# Editing a nanobody against a DUF7683 domain-containing protein

The target was a DUF7683 domain-containing protein from Gammaproteobacteria.

Target sequence: MSNAIDGIKRAVAGYSKFANESGTHNIEVDYELKPIKLSLLQEWFDVDPEDEDVAARYLINSIEINEEQAKALQPYVIDGVIDLDKYDFRLECYTDE

Starting nanobody, numbered sequentially rather than by an antibody scheme: QVQLVESGGGLVQAGGSLTLSCVASGRKYLYRVIGWFRQAPGKEREFVAAIDRILGITNYADSVKGRFTISRDDAKNTVYLQMNSLKPEETAVYYCAAAQNWSPDPELIEFAYWGQGTQVTVSS

In silico complex, binder last:
């Protein structure tokens, strides 16, 4: 269980502001992030570092990004610009293996 | 943005076993949670089991606890449902579904993507 955390990678995904025919919002851009210290993410997203909910504590759930959070994340984007005027952005979490 | 393909269904005698597979493709963060559901003719679709692929935690419907096991092979982007001691009333179409966020209450998990289903028939 705890070892899965070591393999976590993060991205910011830009969703279309308009729903498609299925009623969902297509992902239009997907920006990979450089590694970020967990304590910084917890600070930026106001996460309790002792939260008993592991998904909340490690920011594993998909989370909306506001303007202040976009500014904090931008230096970690490998290639791309977080433009909240174009898309609704969320912080995403996944593992490759 | 996600495709889910079920396989492994078929005809099995009561008391027998089957393994279902769900192969996922697309953006990995869209299928963090994989669930299995089933729907018998004339009945409502019902929850069977779910797994959080990052945390490895699982949930099972009471009716299948101890007989069914959900597991994963991340290298193949595949989730398995091992079904043992099958009963005739478990004849149904089994569906794989995907969600981004986990909840301990499966009714609160928002499954956004669904497979086409695989038929399981358990004969007496």
């Amino acid at each position: 269980m705890s070892n899965a955390i070591d393999g976590i990678k993060r991205a910011v995904a830009g969703y279309s502001k308009f729903a498609n025919e299925s009623g969902t919002h297509n992902i239009e851009v997907d920006y990979e992030l450089k590694p970020i210290k967990l304590s910084l993410l917890q600070e930026w997203f106001d996460v309790d570092p002792e939260d008993e909910d592991v998904a909340a504590r490690y920011l594993i759930n998909s989370i909306e990004i506001n303007e202040e959070q976009a500014k904090a994340l931008q230096p970690y984007v490998i290639d791309g610009v977080i433009d909240l005027d174009k898309y609704d952005f969320r912080l995403e979490c996944y593992t490759d293996e | 943005q996600v495709q889910l393909v079920e396989s492994g269904g078929g005809l099995v005698q009561a008391g027998g076993s089957l393994t279902l597979s769900c192969v996922a493709s697309g953006r990995k963060y869209l299928y963090r949670v994989i669930g299995w559901f089933r729907q018998a003719p004339g009945k409502e679709r019902e929850f069977v089991a779910a797994i959080d692929r990052i945390l490895g935690i699982t949930n099972y419907a009471d009716s299948v606890k101890g007989r069914f096991t959900i597991s994963r092979d991340d290298a193949k982007n595949t989730v398995y449902l091992q079904m043992n001691s099958l009963k005739p009333e478990e004849t149904a179409v089994y569906y794989c579904a995907a969600a981004q966020n986990w909840s301990p209450d499966p009714e609160l998990i928002e499954f956004a993507y669904w497979g086409q289903g695989t038929q399981v028939t358990v004969s007496s």

Every structure and change in binding described here was computed, and none was measured.

## The three binding loops

The first variant carried W102Y, at a CDR3 tryptophan that only grazed target Asn61. Following this edit, the binder was predicted to bind about as strongly as before, so the starting sequence remained the working design. The tyrosine also grazed target Asn61, suggesting that neither aromatic ring contributed much.

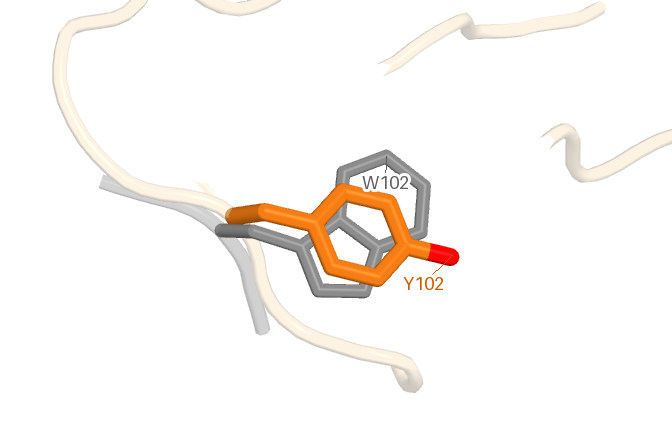
Close-up of W102Y, with the old side chain gray and the new one orange; target residues, blue in these close-ups, are too distant to appear here. The close-ups each come from a single predicted structure, whose polar contacts are dashed; a bond that most other predictions lack is treated as absent in the text.

R32V replaced a CDR1 arginine that lay against target Ile60 and hydrogen-bonded to target Asn61. This variant's modelled binding paralleled the working design's, and the edit was not kept. Valine scarcely reached target Ile60 and Cys93. However, binder Asp52 met target Ile60, and binder Leu55 traded target Ala55 for Val54 and Tyr58, which may have offset the loss.

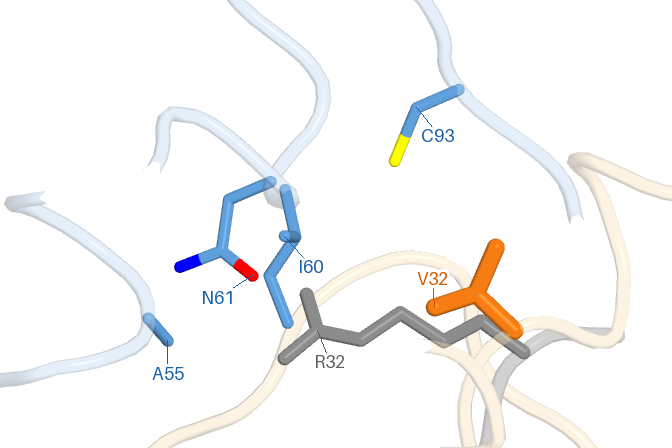
R32V with target Ala55, Ile60, Asn61 and Cys93.

G56A added a methyl group to a CDR2 glycine with no lasting target contact. The bottom line was essentially unaffected predicted binding, and glycine stayed. Alanine did not engage the target either, probably explaining the tie, although binder Gln1 gained a hydrogen bond to the backbone of target Ile27.

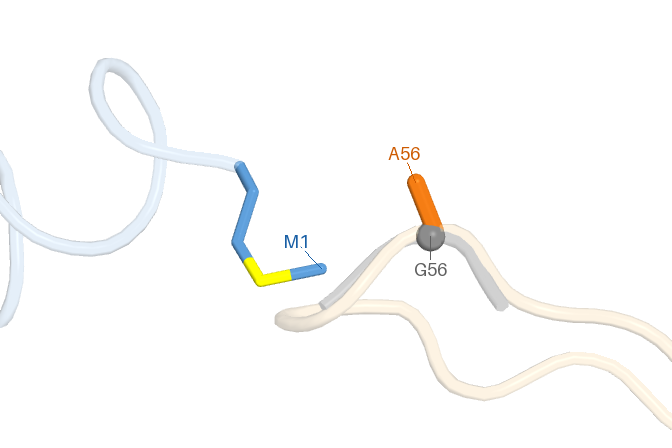
G56A with target Met1.

## CDR1, CDR2 and the target surface around Ile27 and Ile60

I54V shortened a CDR2 isoleucine that sat against target Ile8, Ile60 and Cys93. Computed binding was diminished by the edit, which was dropped. Valine still touched target Ile8 and Ile60 but exchanged Cys93 for Thr95. Being one carbon smaller, it probably filled this largely hydrophobic patch less well.

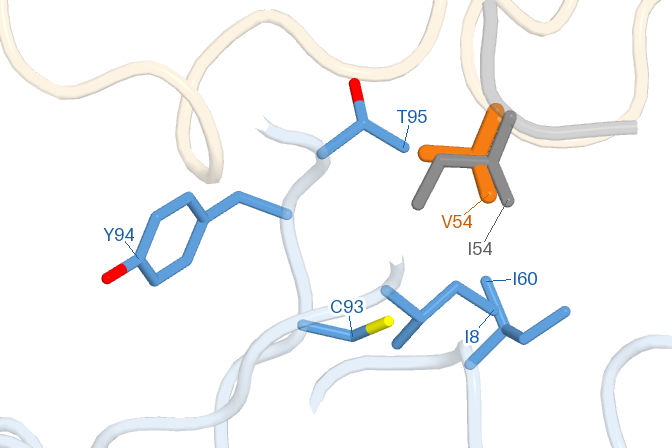
I54V with target Ile8, Ile60, Cys93, Tyr94 and Thr95.

Y29H changed a CDR1 tyrosine that contacted target Ala13, Ile27, Asp30, Glu92 and Tyr94 and hydrogen-bonded to that aspartate. Following the edit, the binder was predicted to bind far more weakly, and tyrosine was retained. The variant could not be placed reliably on the target. Histidine is smaller and more polar, and plausibly could neither cover the same surface nor reach as far as the tyrosine hydroxyl.

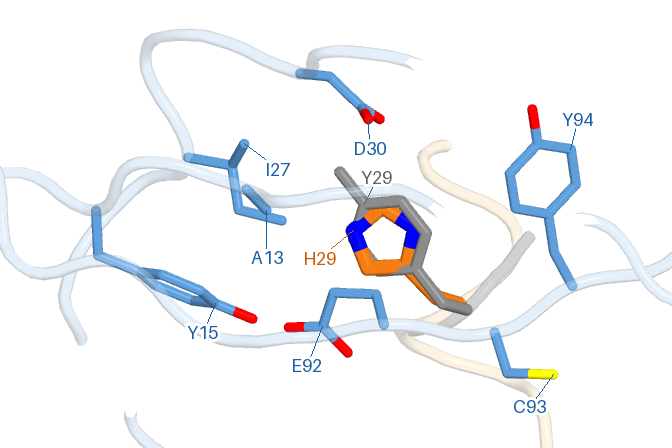
Y29H with target residues including Ala13, Ile27, Asp30, Glu92 and Tyr94.

R32T again removed the binder arginine that touched target Ile60 and Asn61. In predicted binding, this variant underperformed the working design and was set aside. Threonine only brushed target Cys93 and Tyr94. Binder Trp102 gained contacts with target Ala55 and Asn61, but binder Tyr29 lost target Ala13 and Ile27, and binder Leu55 lost target Ala55. Since the similarly sized valine had been tolerated, the loosening around the binder's tyrosine seemed a likelier cause than shortness alone.

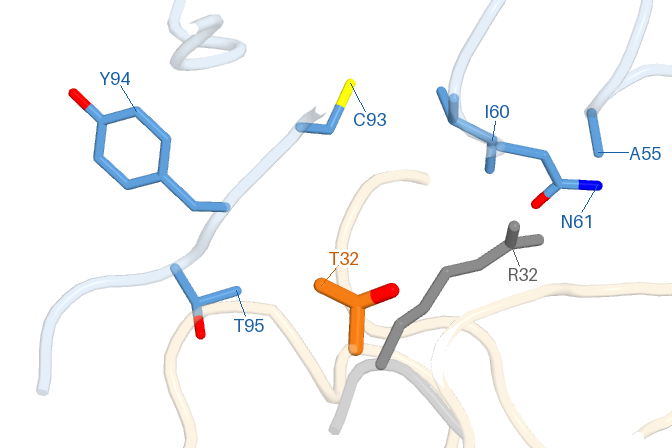
R32T with target residues including Ile60, Asn61, Cys93 and Tyr94.

R27Y/L30P altered two CDR1 residues resting on target Ile27, of which the arginine also formed a salt bridge with target Asp30. The result was much poorer predicted binding, and neither edit was kept. No dependable bound arrangement emerged. Proline may have distorted the backbone beside binder Tyr29, or the added ring may have fitted badly, but the effects could not be separated.

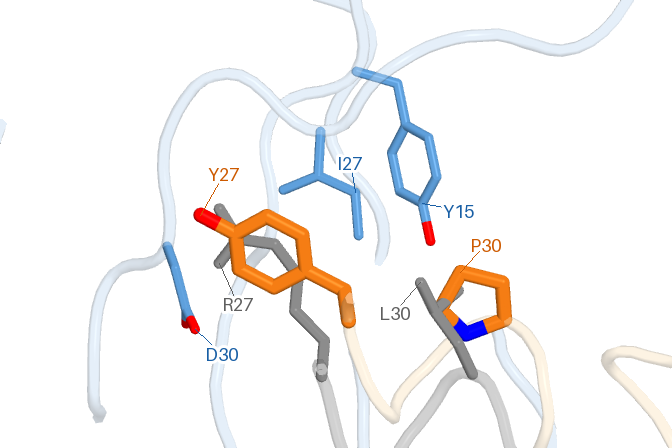
R27Y/L30P with target Tyr15, Ile27 and Asp30.

L55Y was examined next, at a CDR2 leucine that leaned on target Ala55 and Ile60. Modelled binding was greatly diminished, so leucine stayed. The complex was too uncertain for new contacts to be read. A longer, rigid ring with a polar tip may have been hard to accommodate where an aliphatic side chain had sat.

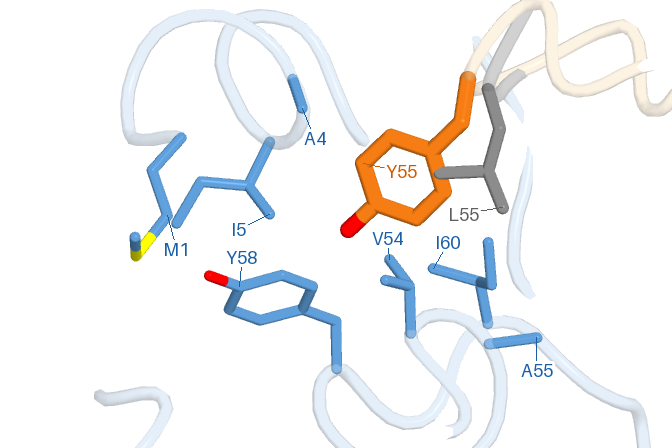
L55Y with target residues including Ala4, Val54, Ala55, Tyr58 and Ile60.

G56N put an amide at the CDR2 glycine that lacked a steady target partner. Following this edit, the binder was expected to bind about as strongly as before, and the working design stood. Asparagine found no partner either, though neighbouring binder Leu55 picked up target Val54. As with alanine, the position appeared to accept a modest side chain without using it.

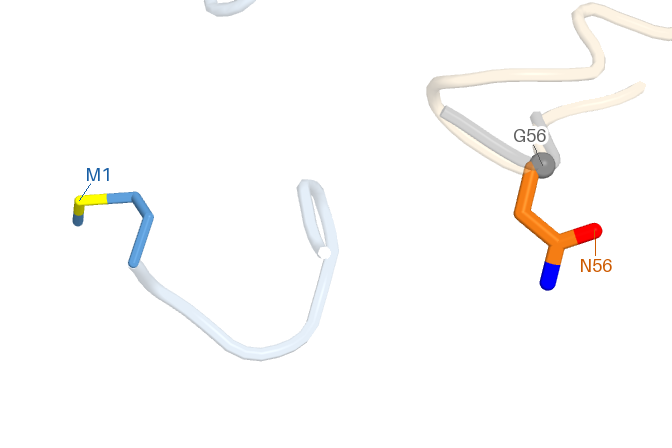
G56N with target Met1.

R27S removed the CDR1 arginine that lay on target Ile27 and paired with target Asp30. The variant's computed binding paralleled that of the working design, and it was not adopted. Serine only skimmed target Ile27. Meanwhile, binder Gln1 reached target Asn26 and the Ile27 backbone, and binder Arg32 hydrogen-bonded to the backbone of target Ile60. The salt bridge thus seemed dispensable, either worth little or compensated by these contacts.

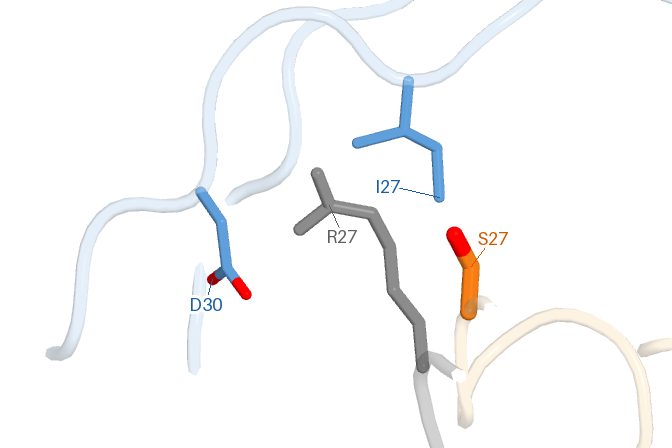
R27S with target Ile27 and Asp30.

Y29H/I54Q changed both the binder tyrosine bonded to target Asp30 and the binder isoleucine set among target Ile8, Ile60 and Cys93. The bottom line was far poorer predicted binding, and the pair was discarded. The variant had no trustworthy placement. Y29H alone had already caused a large drop, so this said little about glutamine, although an amide would be an unlikely match for that hydrophobic patch.

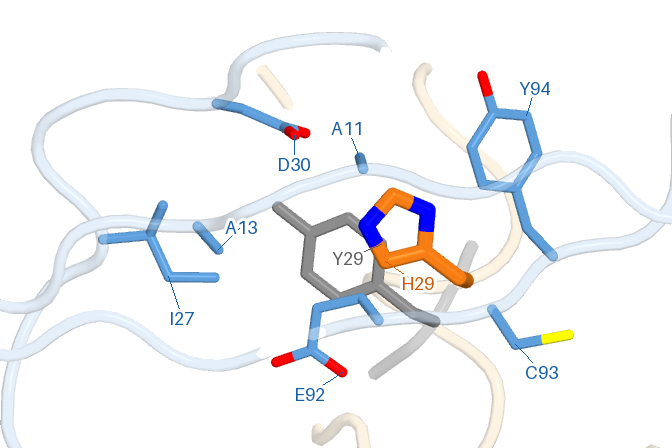
The Y29H edit of Y29H/I54Q, with target residues including Ile27, Asp30, Glu92 and Tyr94.

## CDR3, CDR1 and the target surface around Asn61 and Glu92

S103P replaced a CDR3 serine that made no persistent contact with the target. Predicted binding was enhanced by the edit, and this variant became the working design. Proline made no steady contact itself, but the backbone of binder Trp102 gained a hydrogen bond to target Asn61, and binder Leu55 reached target Val54. Both contacts had appeared in variants that brought no gain, so they were an incomplete explanation. Proline restricts backbone motion and may have held the loop in a shape suited to binding.

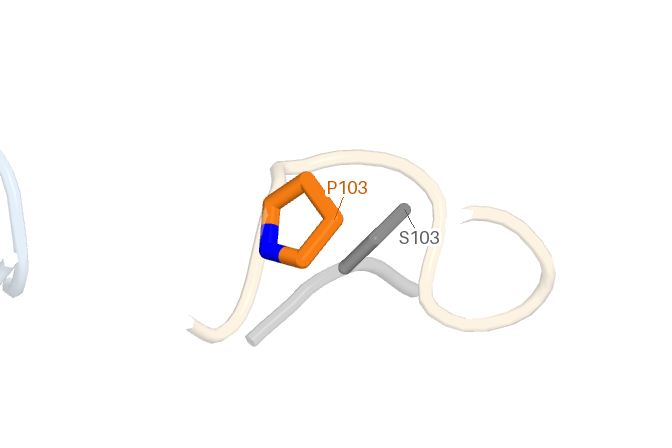
S103P, with no target residue near enough to be drawn.

L30Y/Q100R changed the CDR1 leucine on target Ile27 and a CDR3 glutamine that touched target Ser62 and hydrogen-bonded to target Glu92. Following these edits, the binder was predicted to bind more weakly, and both were dropped. The new tyrosine contacted target Ile27, Glu92 and Tyr94 and hydrogen-bonded to target Asp30. The arginine formed a hydrogen bond with target Tyr15 and a salt bridge with target Glu92, but sat near target Arg90. Binder Asp74 also lost target Glu97. Repulsion between the arginines may have outweighed the added contacts, though neither edit was tested alone.

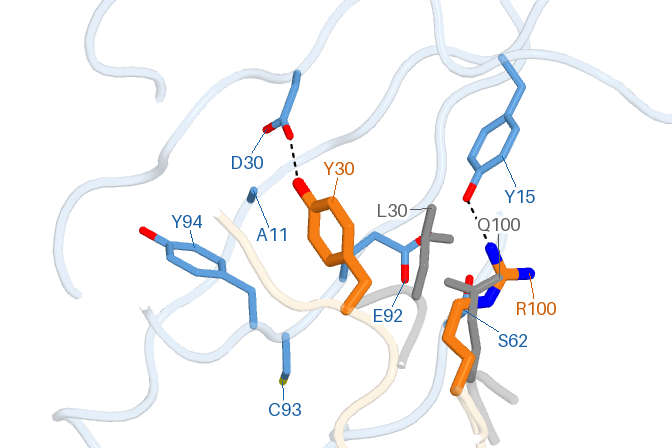
L30Y/Q100R with target residues including Tyr15, Asp30, Ser62, Glu92 and Tyr94.

R32K kept the positive charge of the binder arginine that contacted target Ile60 and Asn61. This variant's modelled binding outperformed the working design's, and the edit was carried forward with S103P. Lysine formed a salt bridge with target Glu92, hydrogen-bonded to the backbone of target Ile60 and lay against target Cys93. Binder Leu55 traded target Ala55 for Tyr58, while binder Tyr29 and Asp74 lost target Tyr94 and Glu97, respectively. The compact amine on a flexible chain probably helped by reaching an acid that arginine, valine and threonine had not engaged from this position.

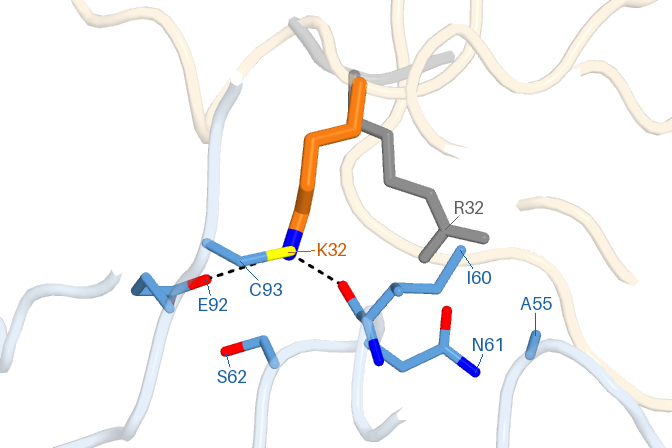
R32K with target residues including Ile60, Asn61, Glu92 and Cys93.

R27N/K28V removed two positive charges from CDR1. The arginine had touched target Ile27 and paired with target Asp30, while the lysine lay on target Tyr94 and formed salt bridges with target Asp96 and Glu97. The result was improved predicted binding, and both edits joined the working design. Asparagine only grazed target Ile27, valine kept the contact with target Tyr94, and binder Tyr29 gained target Ala11, Cys93 and Tyr94. Better seating of the binder's tyrosine may have been worth more than the salt bridges, which often add little when exposed to water. Neither edit could be credited alone.

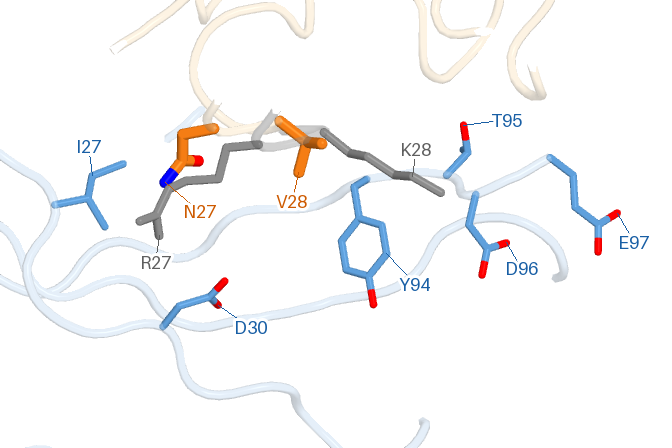
R27N/K28V with target residues including Ile27, Asp30, Tyr94, Asp96 and Glu97.

## The CDR2 contact patch and its surroundings

I57L swapped isomers at a CDR2 position resting on target Val54 and Ala55. Computed binding was essentially unaffected, and isoleucine stayed. Leucine touched the same helical residues, and binder Pro104 settled against target Asp53. Either branching pattern apparently served this small nonpolar surface.

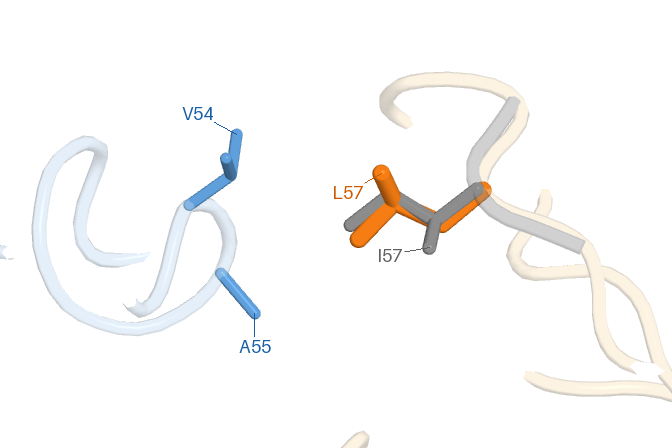
I57L with target Val54 and Ala55.

L30M/I54F changed the binder leucine on target Ile27 and the binder isoleucine that by now contacted target Ile8, Ile60, Cys93, Tyr94 and Thr95. Following these edits, the binder was predicted to bind far more weakly, and neither was retained. Methionine lay on target Tyr15 instead, while phenylalanine kept the isoleucine's partners. Binder Arg53 gained a hydrogen bond to target Thr95, and binder Gln100 exchanged one with target Tyr15 for one with target Ser62. These contacts did not explain so large a drop, though crowding by the ring or the departure from target Ile27 may have contributed.

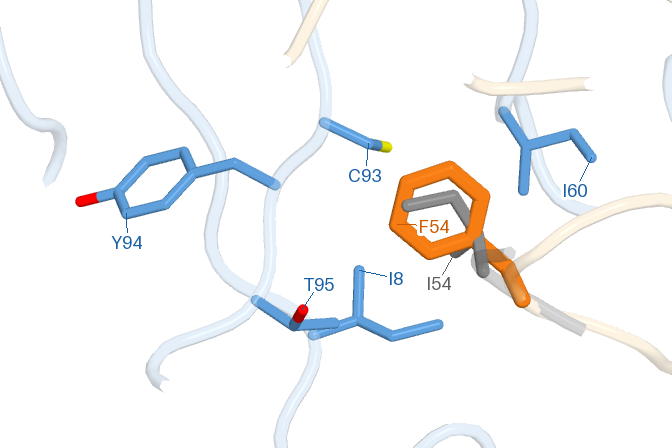
The I54F edit of L30M/I54F, with target Ile8, Ile60, Cys93, Tyr94 and Thr95.

P104A replaced a CDR3 proline in only glancing contact with target Asp53. In predicted binding, the variant underperformed the working design by a wide margin, so proline stayed. The alanine backbone hydrogen-bonded to target Asp53, and binder Lys32 lost its contact with target Cys93. Such small shifts hardly accounted for the outcome. The proline more likely mattered by shaping the loop.

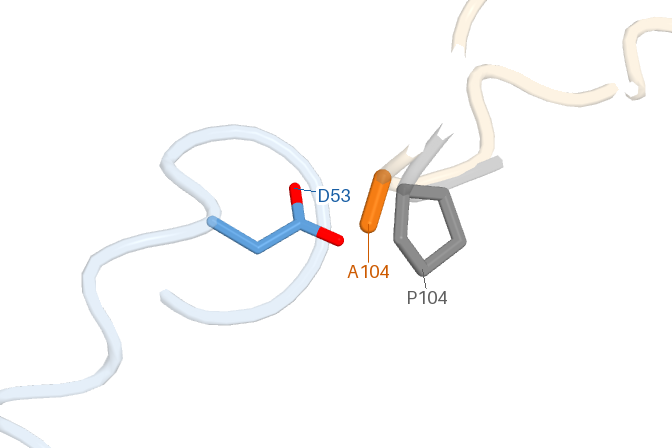
P104A with target Asp53.

I54Y/L55W put large aromatics at adjacent CDR2 positions. The isoleucine had contacted target Ile8, Ile60 and Cys93 through Thr95, and the leucine had contacted target Val54, Tyr58 and Ile60. The bottom line was much poorer modelled binding, leaving the working design unchanged. No reliable complex was obtained. Together with L55Y and L30M/I54F, this suggested limited room around target Ile60, although an aromatic at binder position 54 was never tested alone.

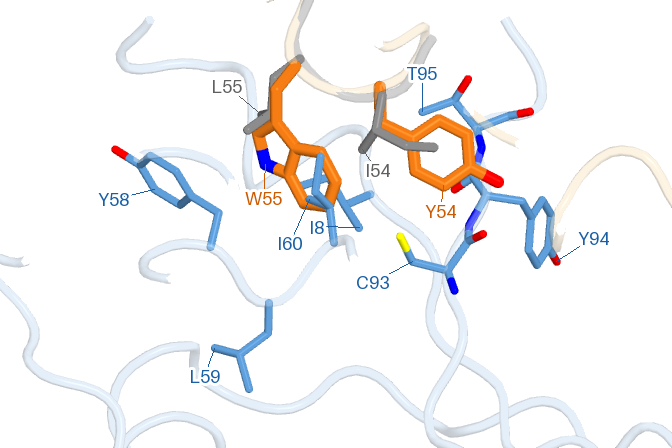
I54Y/L55W laid onto the earlier design's pose, with target residues including Ile8, Tyr58, Ile60 and Cys93.

## The whole interface

The best design overall carried R27N/K28V/R32K/S103P. Its predicted binding was far better than the starting nanobody's, and its interface was modelled with confidence.

Final sequence: QVQLVESGGGLVQAGGSLTLSCVASGNVYLYKVIGWFRQAPGKEREFVAAIDRILGITNYADSVKGRFTISRDDAKNTVYLQMNSLKPEETAVYYCAAAQNWPPDPELIEFAYWGQGTQVTVSS

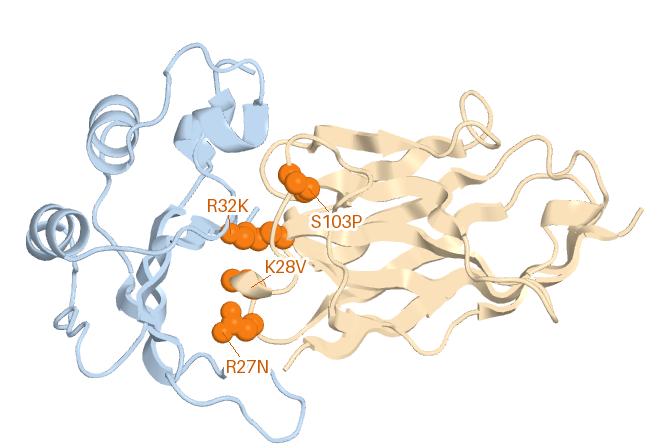
The whole final complex, with the target pale blue, the binder pale orange and the side chains that differ from the start shown as orange spheres.

In CDR1, the predictions favored a tyrosine at position 29, spread across the target's strands and hydrogen-bonded to target Asp30. It was flanked by binder Val28 on target Tyr94 and binder Leu30 on target Ile27. Positive charge appeared useful when precisely placed, as with binder Lys32 between target Glu92 and the Ile60 backbone, but was unnecessary at binder positions 27 and 28.

In CDR2, they favored medium-sized aliphatic side chains: binder Ile54 and Leu55 around target Ile60, with isoleucine or leucine at binder position 57. In CDR3, they favored prolines at positions 103 and 104, probably for loop shape. That loop supplied hydrogen bonds from binder Gln100 to target Tyr15 and Glu92, from binder Asn101 to the target Ser62 backbone, and from the binder Trp102 backbone to target Asn61.

The predictions argued against giving the binder histidine at 29, threonine at 32, valine at 54, tyrosine at 55 or alanine at 104. Less certainly, because these edits came only in pairs, they also disfavored replacing binder Leu30, placing an aromatic at binder position 54, or bringing an arginine at binder position 100 close to target Arg90.